The target is At4g10300, from Euphyllophyta.

Target sequence: MGCIGVVNVTSINPYLTRRSNKPYNSRRPSSMAAAIRAESTEKLGITIEKNPPESKLTQLGVRSWPKWGCPPSKFPWTYSAKETCYLLQGKVKVYPNGSDEGVEIEAGDFVVFPKGMSCTWDVSVAVDKHYQFE

Starting binder sequence: QNEEEAFANMSPAEMRAVVRRMKRRIRRLAREGRISPQQAEMFEEQLDWNARRSARELLSFIRWFLRNV

Here is the predicted structure of the unmutated complex.
């Protein structure tokens, strides 16, 4: 019985309750040099690094991760696991449930979505990305 | 892997059969209330779009769908 198919059930209104949604700034890597070089930002729980160096992509094996794509469209989604992805093509605005603001994501972005986040994807340019779940 | 090579070499008729089978699965999930009718329509559109691009893109979508949905 997969948790995957319960997207709509799990997304019902956890965001109407005011809760301390701390940004993901946990310093999991112990390497200070990697942290200094990673120019990433966090908005609404989504971590974005724009145009990461190819050496980082190679070191992580990003281009060997599974691929996913979709046309311009708008759809709800819930992350049952933390997802890291790298957009080869696309433009999308992601609206976490309960937020008037969206997070813009486009080609060249290395993005981390937190486990448990429910959102709406508003895709304006067809997406082609590598992704990995944790 | 040999499955990816076999999948990539599917005839158009075989690809249509795979798409049809996946649509039945998507529709069943909607009937069971595991996804909304709106989600099912979007997944069918995404499935068709990937299938029109290539057998490889279709395989990638199916793997994604089975892991996430």
């Amino acid at each position: 019985m997969g948790c995957i198919g319960v997207v709509n059930v799990t997304s019902i209104n956890p965001y109407l309750t005011r809760r301390s949604n701390k940004p993901y700034n946990s310093r999991r890597p112990s390497s200070m040099a990697a942290a200094i070089r990673a120019e990433s930002t966090e908005k609404l729980g989504i971590t974005i690094e724009k145009n990461p160096p190819e050496s980082k992509l190679t070191q992580l094996g990003v281009r060997s991760w599974p691929k996913w794509g979709c046309p311009p469209s708008k759809f709800p989604w819930t992350y049952s696991a933390k997802e890291t992805c790298y957009l080869l093509q696309g433009k999308v605005k992601v609206y976490p449930n309960g937020s008037d603001e969206g997070v813009e994501i486009e080609a060249g972005d290395f993005v981390v979505f937190p486990k448990g986040m429910s959102c709406t994807w508003d895709v304006s340019v067809a997406v082609d990305k590598h992704y990995q779940f944790e | 892997q040999n499955e990816e090579e076999a999948f990539a070499n599917m005839s158009p008729a075989e690809m249509r059969a795979v798409v049809r089978r996946m649509k039945r699965r998507i529709r069943r999930l909607a009937r069971e209330g595991r996804i909304s009718p709106q989600q099912a329509e979007m997944f069918e559109e995404q499935l068709d779009w990937n299938a029109r691009r290539s057998a490889r893109e279709l395989l990638s979508f199916i793997r994604w769908f089975l892991r996430n949905v």

The structures and effects described here were computed rather than measured, and remain plausible but untested predictions.

The binder's Gln39 to Glu variant probably bound less strongly than the starting design. Gln39, in the third helix, had rested against the target's Pro76. Glutamate has nearly the same shape, which suggests that its charge was unwelcome here, although the variant could not be placed reliably on the target.

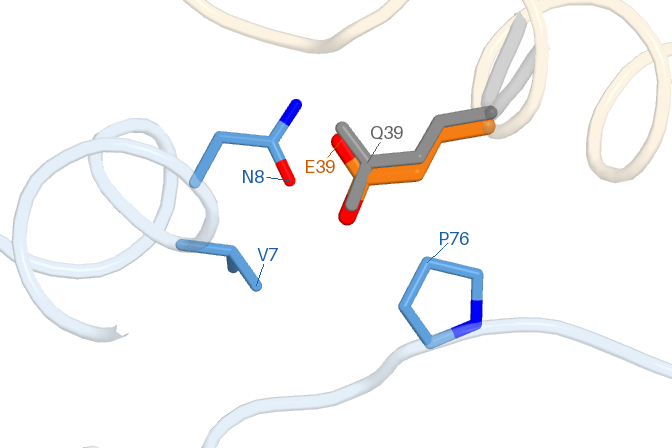
Gln39 to Glu, overlaid on the earlier pose, with the old side chain in gray, the new in orange and target Val7, Asn8 and Pro76 in blue. Dashes in these pictures mark polar contacts in a single prediction; a bond that most other predictions lack is treated as absent in the text.

Glu45 to Arg with Trp49 to Tyr: a worse binder than the starting design, by prediction. Both sit in the third helix, where Glu45 had made no lasting contact and Trp49 had covered the target's Gly69, Cys70, Pro71 and Ala126. No dependable pose emerged. A smaller ring may have covered that patch less well, but the charge reversal could also have contributed.

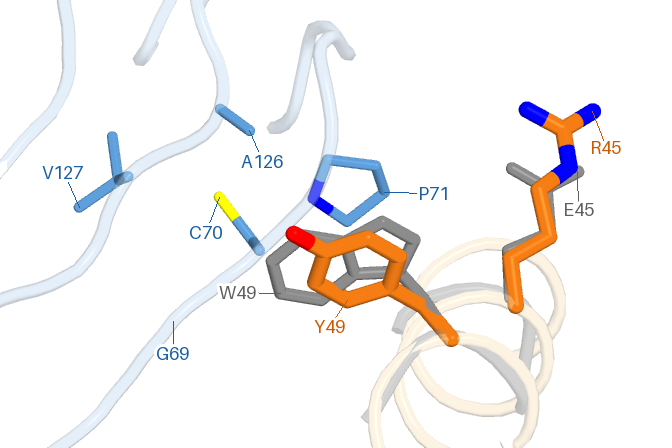
Trp49 to Tyr and Glu45 to Arg, overlaid on the earlier pose near target Gly69, Cys70, Pro71 and Ala126.

For the Trp64 to Phe and Val69 to Leu variant, the prediction was this: it bound less well than the starting design. In the fourth helix, Trp64 had lain against the target's Trp68, Trp77 and Tyr131, and the binder's terminal Val69 had also touched that Trp77. Such aromatic clusters often suit a broad indole ring, but with two mutations and an uncertain pose, the cause remained open.

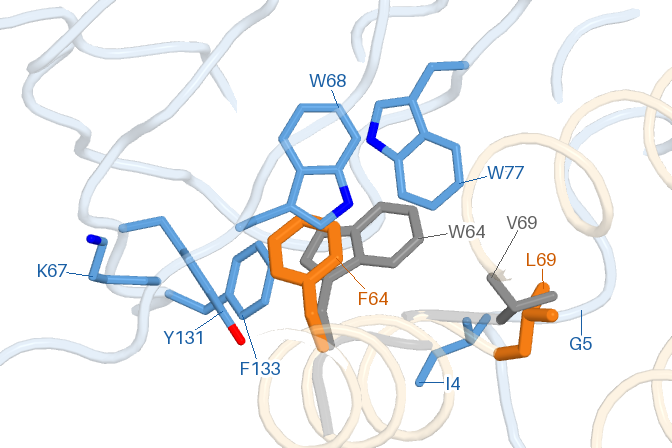
Trp64 to Phe and Val69 to Leu, overlaid on the earlier pose near target Trp68, Trp77 and Tyr131.

The Met42 to Ala variant probably bound much more strongly, and it became the best design so far. Alanine kept this third-helix position in contact with the target's Phe75 while the binder settled differently. Its Gln38 gained a hydrogen bond to the backbone of target Lys74 and a contact with Pro76, and its Glu45 reached target Pro71. The long methionine may have held the helix away from a surface that a methyl group allowed it to approach.

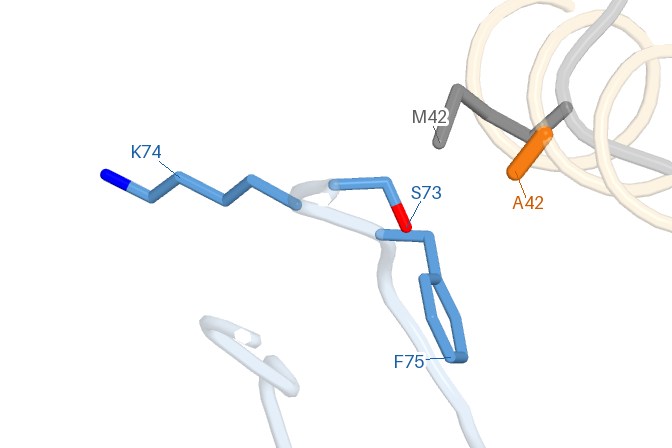
Met42 to Ala beside target Ser73, Lys74 and Phe75.

Phe61 to Leu, made on the Ala42 design: a far worse predicted binder. Phe61, in the fourth helix, had only grazed the target's Trp68, whereas leucine packed against it. The binder also gained a salt bridge from Glu57 to target Lys67 and a hydrogen bond from its Ser60 backbone to target Tyr131. However, its Arg53 came close to the same lysine. Repulsion there may have offset the gains, though the contacts hardly explain so large a loss.

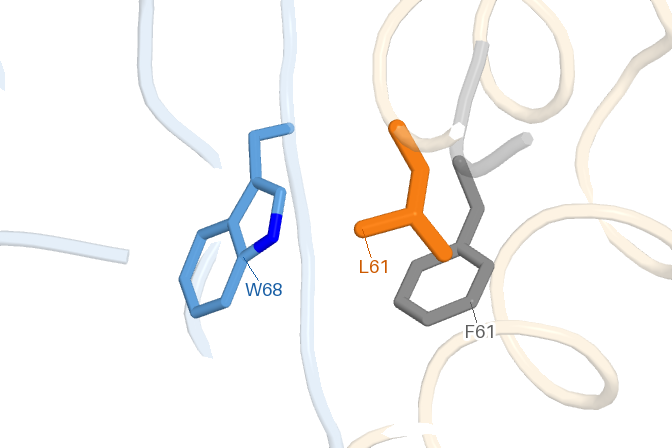
Phe61 to Leu beside target Trp68.

With Gln46 to Met and Trp49 to Met, the modelled result was much poorer binding than that of the Ala42 design. The original residues, about a helical turn apart, had shared the target's Cys70, with the tryptophan extending over Gly69, Pro71 and Ala126. The variant found no convincing position. Flexible methionines may be poor substitutes for a flat ring and an amide, but their separate effects were unresolved.

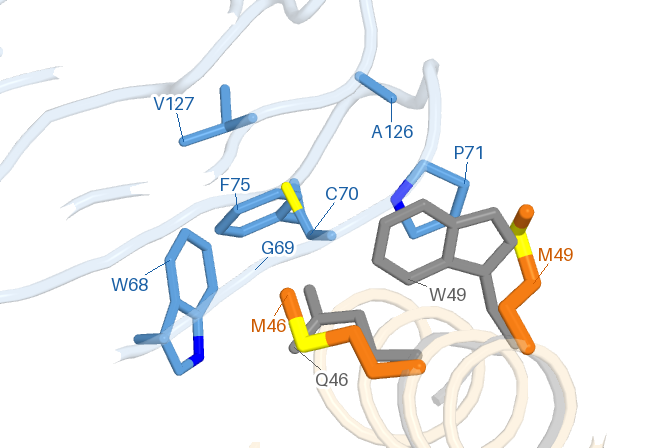
Trp49 to Met and Gln46 to Met, overlaid on the earlier pose near target Gly69, Cys70 and Pro71.

The Gln38 to Glu and Glu57 to Tyr variant probably bound far less strongly than the best design so far. Glu38 stayed against target Pro76 but lacked the hydrogen bond to the Lys74 backbone. Tyr57, replacing a residue with no stable partner, packed against and hydrogen-bonded to target Lys67 and Asp128. The binder moved, bringing its Gln46 to target Trp68 and its Ser60 to target Lys67 and Tyr131. These added contacts did not make a better design, and neither mutation could be blamed alone.

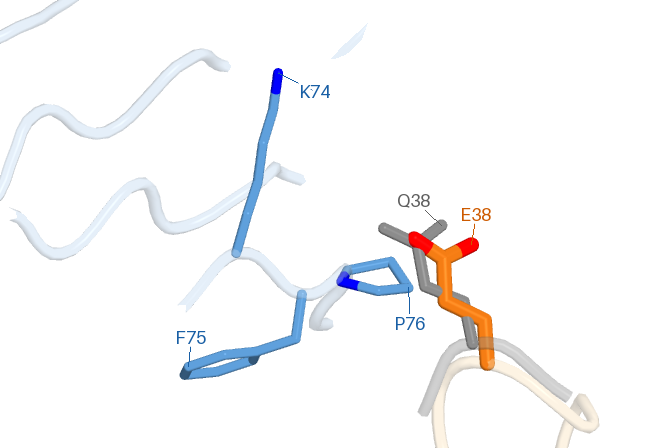
Gln38 to Glu beside target Lys74, Phe75 and Pro76.

Glu45 to Ala with Trp49 to Met: a much worse binder, as computed. In the Ala42 design both original side chains had touched the target's Pro71, so shrinking them together plausibly uncovered the proline ring. The variant's placement was too uncertain to confirm this.

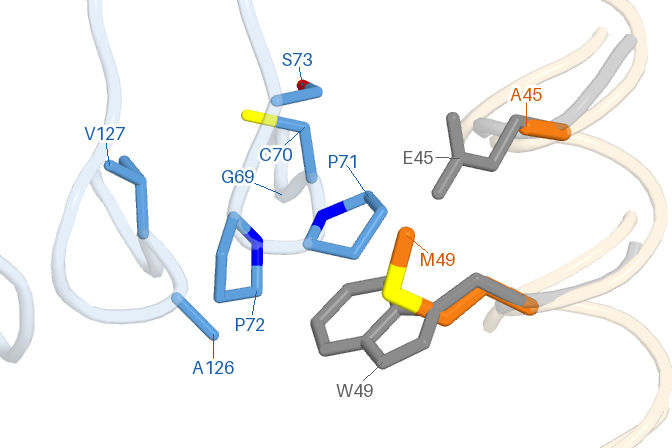
Trp49 to Met and Glu45 to Ala, overlaid on the earlier pose near target Cys70, Pro71 and Ala126.

As for Gln39 to Phe, it was predicted to weaken binding greatly. In the best design so far, Gln39 both touched target Pro76 and hydrogen-bonded to its backbone. Aromatic rings often pair well with proline, but phenylalanine cannot supply that bond and is bulky and rigid. Either drawback might explain why no reliable pose was found.

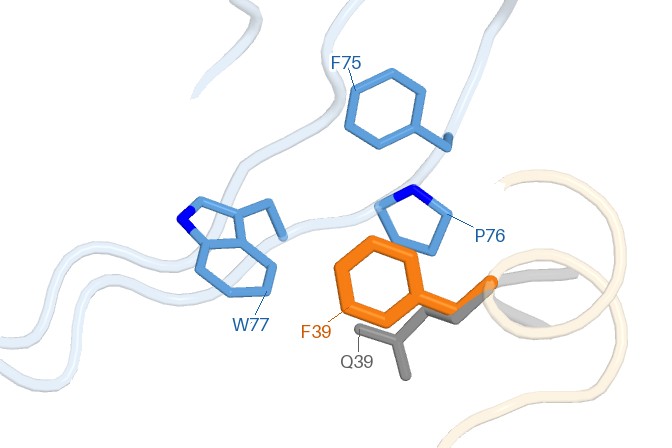
Gln39 to Phe, overlaid on the earlier pose near target Phe75, Pro76 and Trp77.

The Trp49 to Tyr variant probably bound much less strongly than the Ala42 design, and it lacked a well-defined pose. This mutation stood alone, so the loss belonged to position 49. Aromatic character was evidently insufficient. The target's Gly69, Cys70, Pro71 and Ala126 have little side-chain bulk, and the surface they form may need the full breadth of tryptophan's fused rings.

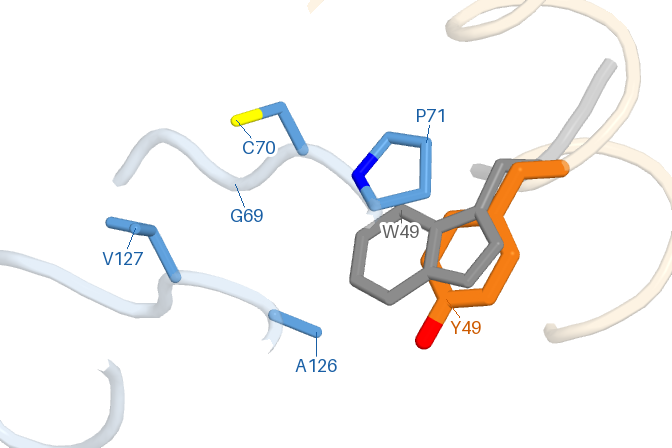
Trp49 to Tyr, overlaid on the earlier pose near target Gly69, Cys70, Pro71 and Ala126.

Gln39 to Phe with Asn68 to Phe: a far worse binder in the prediction, with no trustworthy pose. Asn68, at the end of the fourth helix, had met the target's Trp77 and Phe133, seemingly good company for another ring. Phe39 had already been very costly by itself, however, so the result showed only that Phe68 did not rescue it.

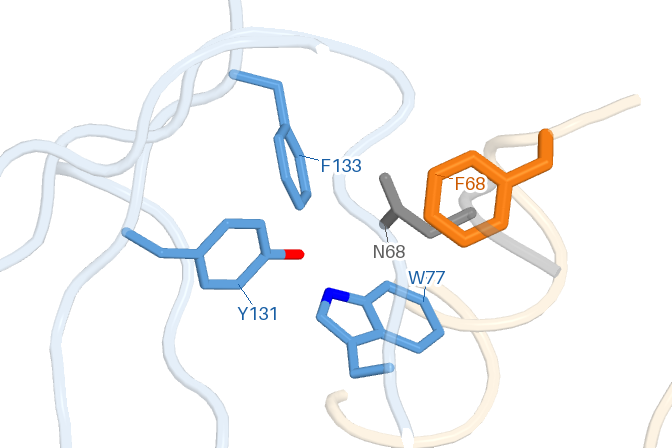
Asn68 to Phe, overlaid on the earlier pose near target Trp77, Tyr131 and Phe133.

For Ala42 to Arg with Phe43 to Leu, the expectation was much weaker binding than in the best design so far. These third-helix neighbours had rested on the target's Phe75 and Trp77, respectively, and their replacements could not be located with confidence. A long, charged residue at 42 would plausibly undo the benefit of removing methionine, although losing the ring at 43 may have mattered too.

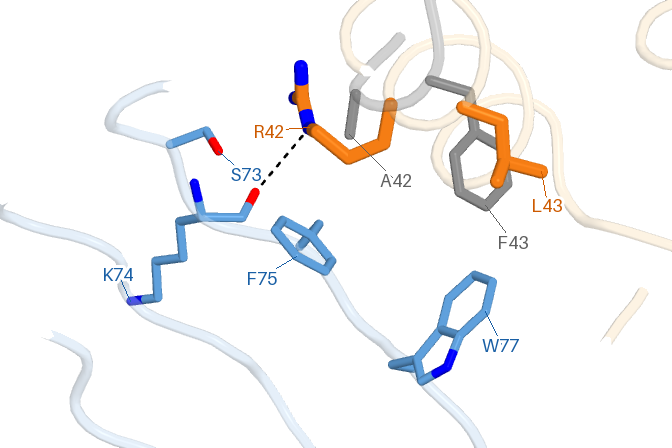
Ala42 to Arg and Phe43 to Leu near target Ser73, Lys74, Phe75 and Trp77.

The Gln39 to Met and Gln46 to Trp variant probably bound about as strongly as the Ala42 design, which was retained. Met39 lay against target Phe75 and Pro76, while Trp46 spread over target Trp68, Cys70, Pro71 and Phe75. As the binder shifted, its Glu57 formed a salt bridge with target Lys67, but its Gln38 lost hold of Lys74 and Pro76 and its Ala42 left Phe75. The larger nonpolar surface appears to have exchanged one set of contacts for another of similar worth.

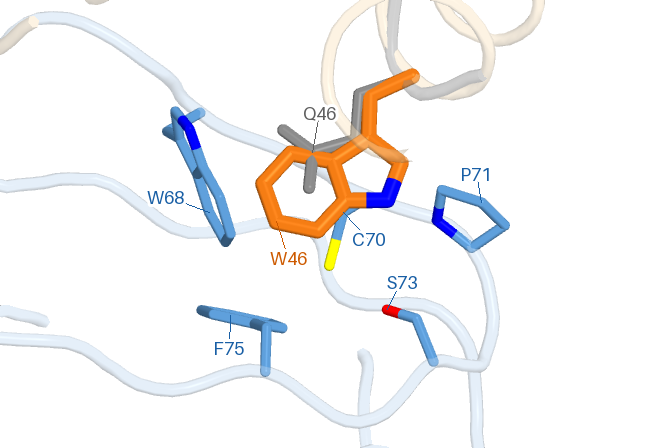
Gln46 to Trp near target Trp68, Cys70, Pro71 and Phe75, with the old binder overlaid on the new pose.

Leu29 to Ala with Trp49 to Tyr: a much worse modelled binder, without a settled position on the target. Leu29, in the second helix, had no persistent contact with the target. Replacing Trp49 with tyrosine had already caused a large loss alone, so little could be learned here about the alanine.

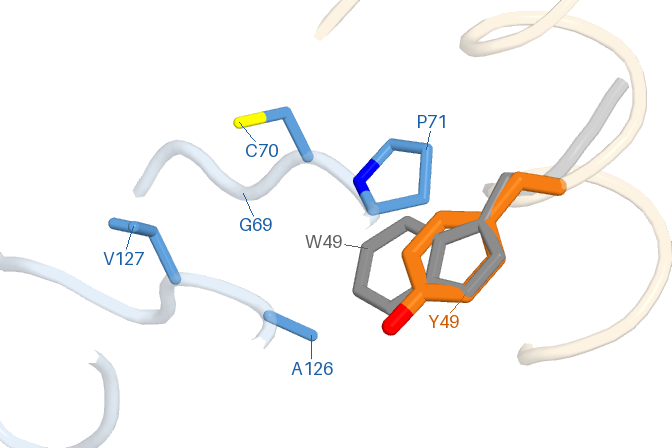
Trp49 to Tyr, overlaid on the earlier pose near target Gly69, Cys70, Pro71, Ala126 and Val127.

In the case of Gln38 to Tyr with Glu45 to Phe, predicted binding fell far below that of the Ala42 design. The mutations put rings at both positions that had joined the interface with Ala42, one at target Lys74 and Pro76 and the other at target Pro71. Their bulk may have prevented the helix from approaching closely, but no credible pose was available to show it.

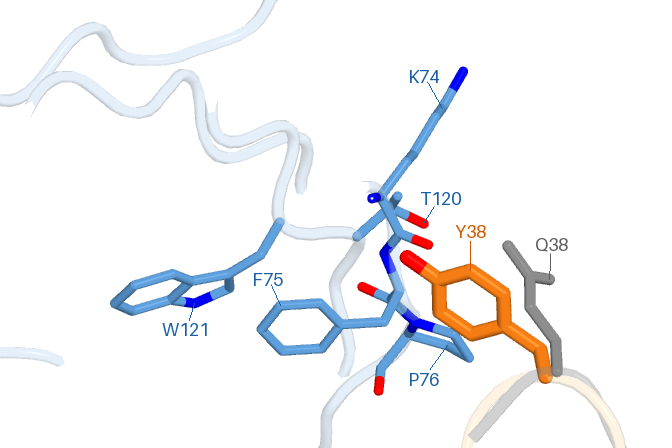
Gln38 to Tyr, overlaid on the earlier pose near target Lys74, Phe75 and Pro76.

The Ser36 to Ile and Trp49 to Thr variant probably bound far less strongly than the best design so far, and its placement was doubtful. Ser36, in the loop before the third helix, had only brushed target Pro76. Threonine is much too small to span the tryptophan's patch around target Cys70 and Pro71. That reading agrees with the other replacements of Trp49, without excluding a cost from the isoleucine.

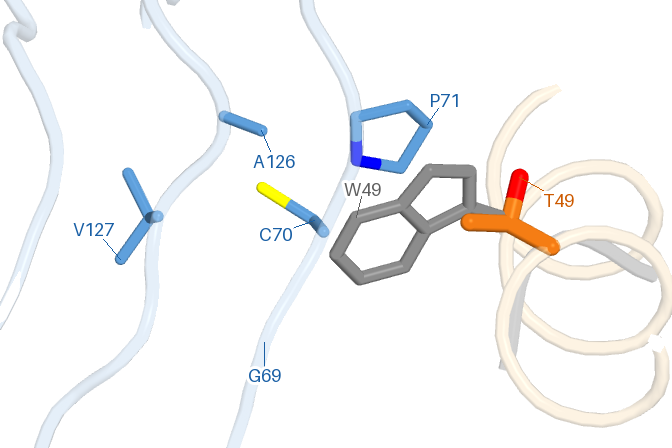
Trp49 to Thr, overlaid on the earlier pose near target Gly69, Cys70, Pro71 and Ala126.

Ser60 to Asn with Asn68 to Gln: a better predicted binder, and both fourth-helix mutations were carried forward alongside Ala42. Ser60 had hydrogen-bonded to the backbone of target Lys67, whereas Asn60 packed against that residue. Gln68 kept the contacts with target Trp77 and Phe133. The binder shifted, giving up its Gln38 hydrogen bond to target Lys74 and its Val69 contact with target Trp77. Slightly longer polar side chains may have let the helix sit more comfortably, but the contacts alone do not account for the gain.

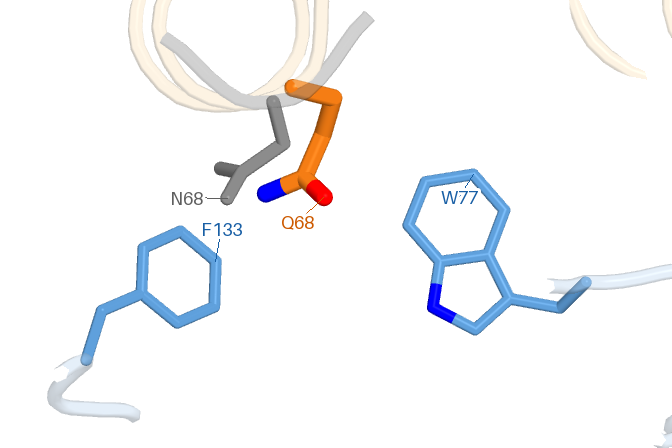
Asn68 to Gln beside target Trp77 and Phe133, with the old binder overlaid on the new pose.

When Leu29 to Ala and Gln38 to Glu were added to that design, computed binding improved, and both were kept. Position 29 still had no regular partner on the target, and Glu38 touched target Pro76 as glutamine had. The pose moved, but no new contact explained the benefit. Glutamate cannot donate a side-chain hydrogen bond, which may have mattered little once the bond to target Lys74 was gone. Each mutation had earlier appeared in a much poorer pair, a reminder that the fate of a pair does not settle the worth of its members.

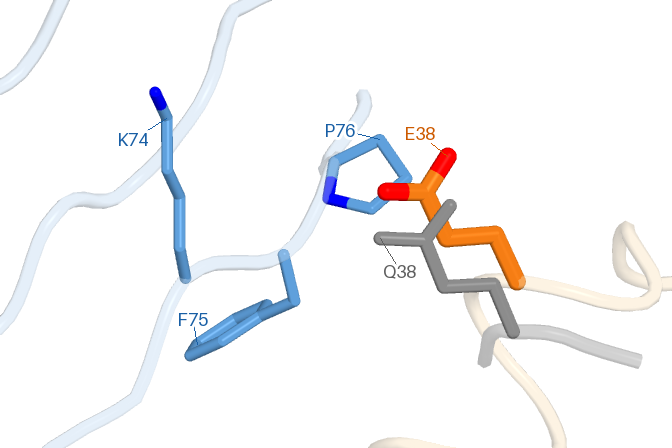
Gln38 to Glu beside target Lys74, Phe75 and Pro76.

The best design overall combined Leu29 to Ala, Gln38 to Glu, Met42 to Ala, Ser60 to Asn and Asn68 to Gln. It was predicted to bind far better than the starting design, through a confidently modelled interface.

Final binder sequence: QNEEEAFANMSPAEMRAVVRRMKRRIRRAAREGRISPEQAEAFEEQLDWNARRSARELLNFIRWFLRQV

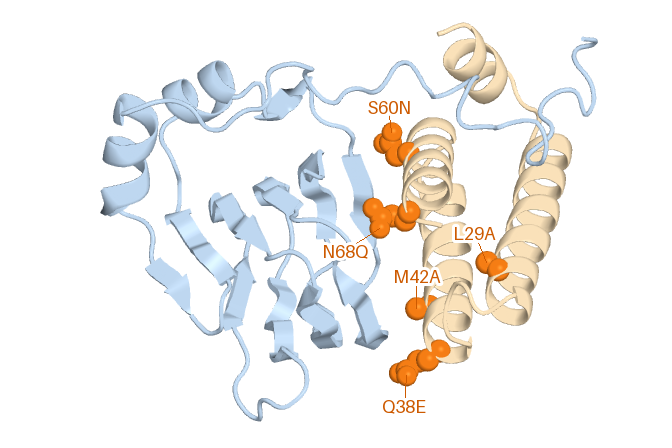
The final complex, with the target in pale blue, the binder in pale orange and the side chains that differ from the start as orange spheres.

The predictions favor a binder that lays two helices against this target's strands and adjoining prolines. On the third helix, they favor tryptophan at 49 over target Gly69, Cys70, Pro71 and Ala126, and a small side chain at 42 against target Phe75. Glutamine suits 39 beside target Pro76, although methionine was tolerated there together with Trp46. Around these, the binder's Glu38, Phe43, Glu45 and Gln46 meet target Pro76, Trp77, Pro71 and Cys70, respectively, and its Asn50 hydrogen-bonds to the backbone of target Gly69.

On the fourth helix, the favored design sets Trp64 among target Trp68, Trp77 and Tyr131. It is flanked by the amides Asn60, on target Lys67, and Gln68, on target Trp77 and Phe133, while Arg67 touches target Pro66 and hydrogen-bonds to Tyr131. The predictions argue most directly against shrinking Trp49, restoring a long side chain at 42, placing glutamate or phenylalanine at 39, and exchanging Phe61 for leucine. On the weaker evidence of paired mutations, they also discourage smaller residues at 43 and 64 and aromatic rings at 38 and 45.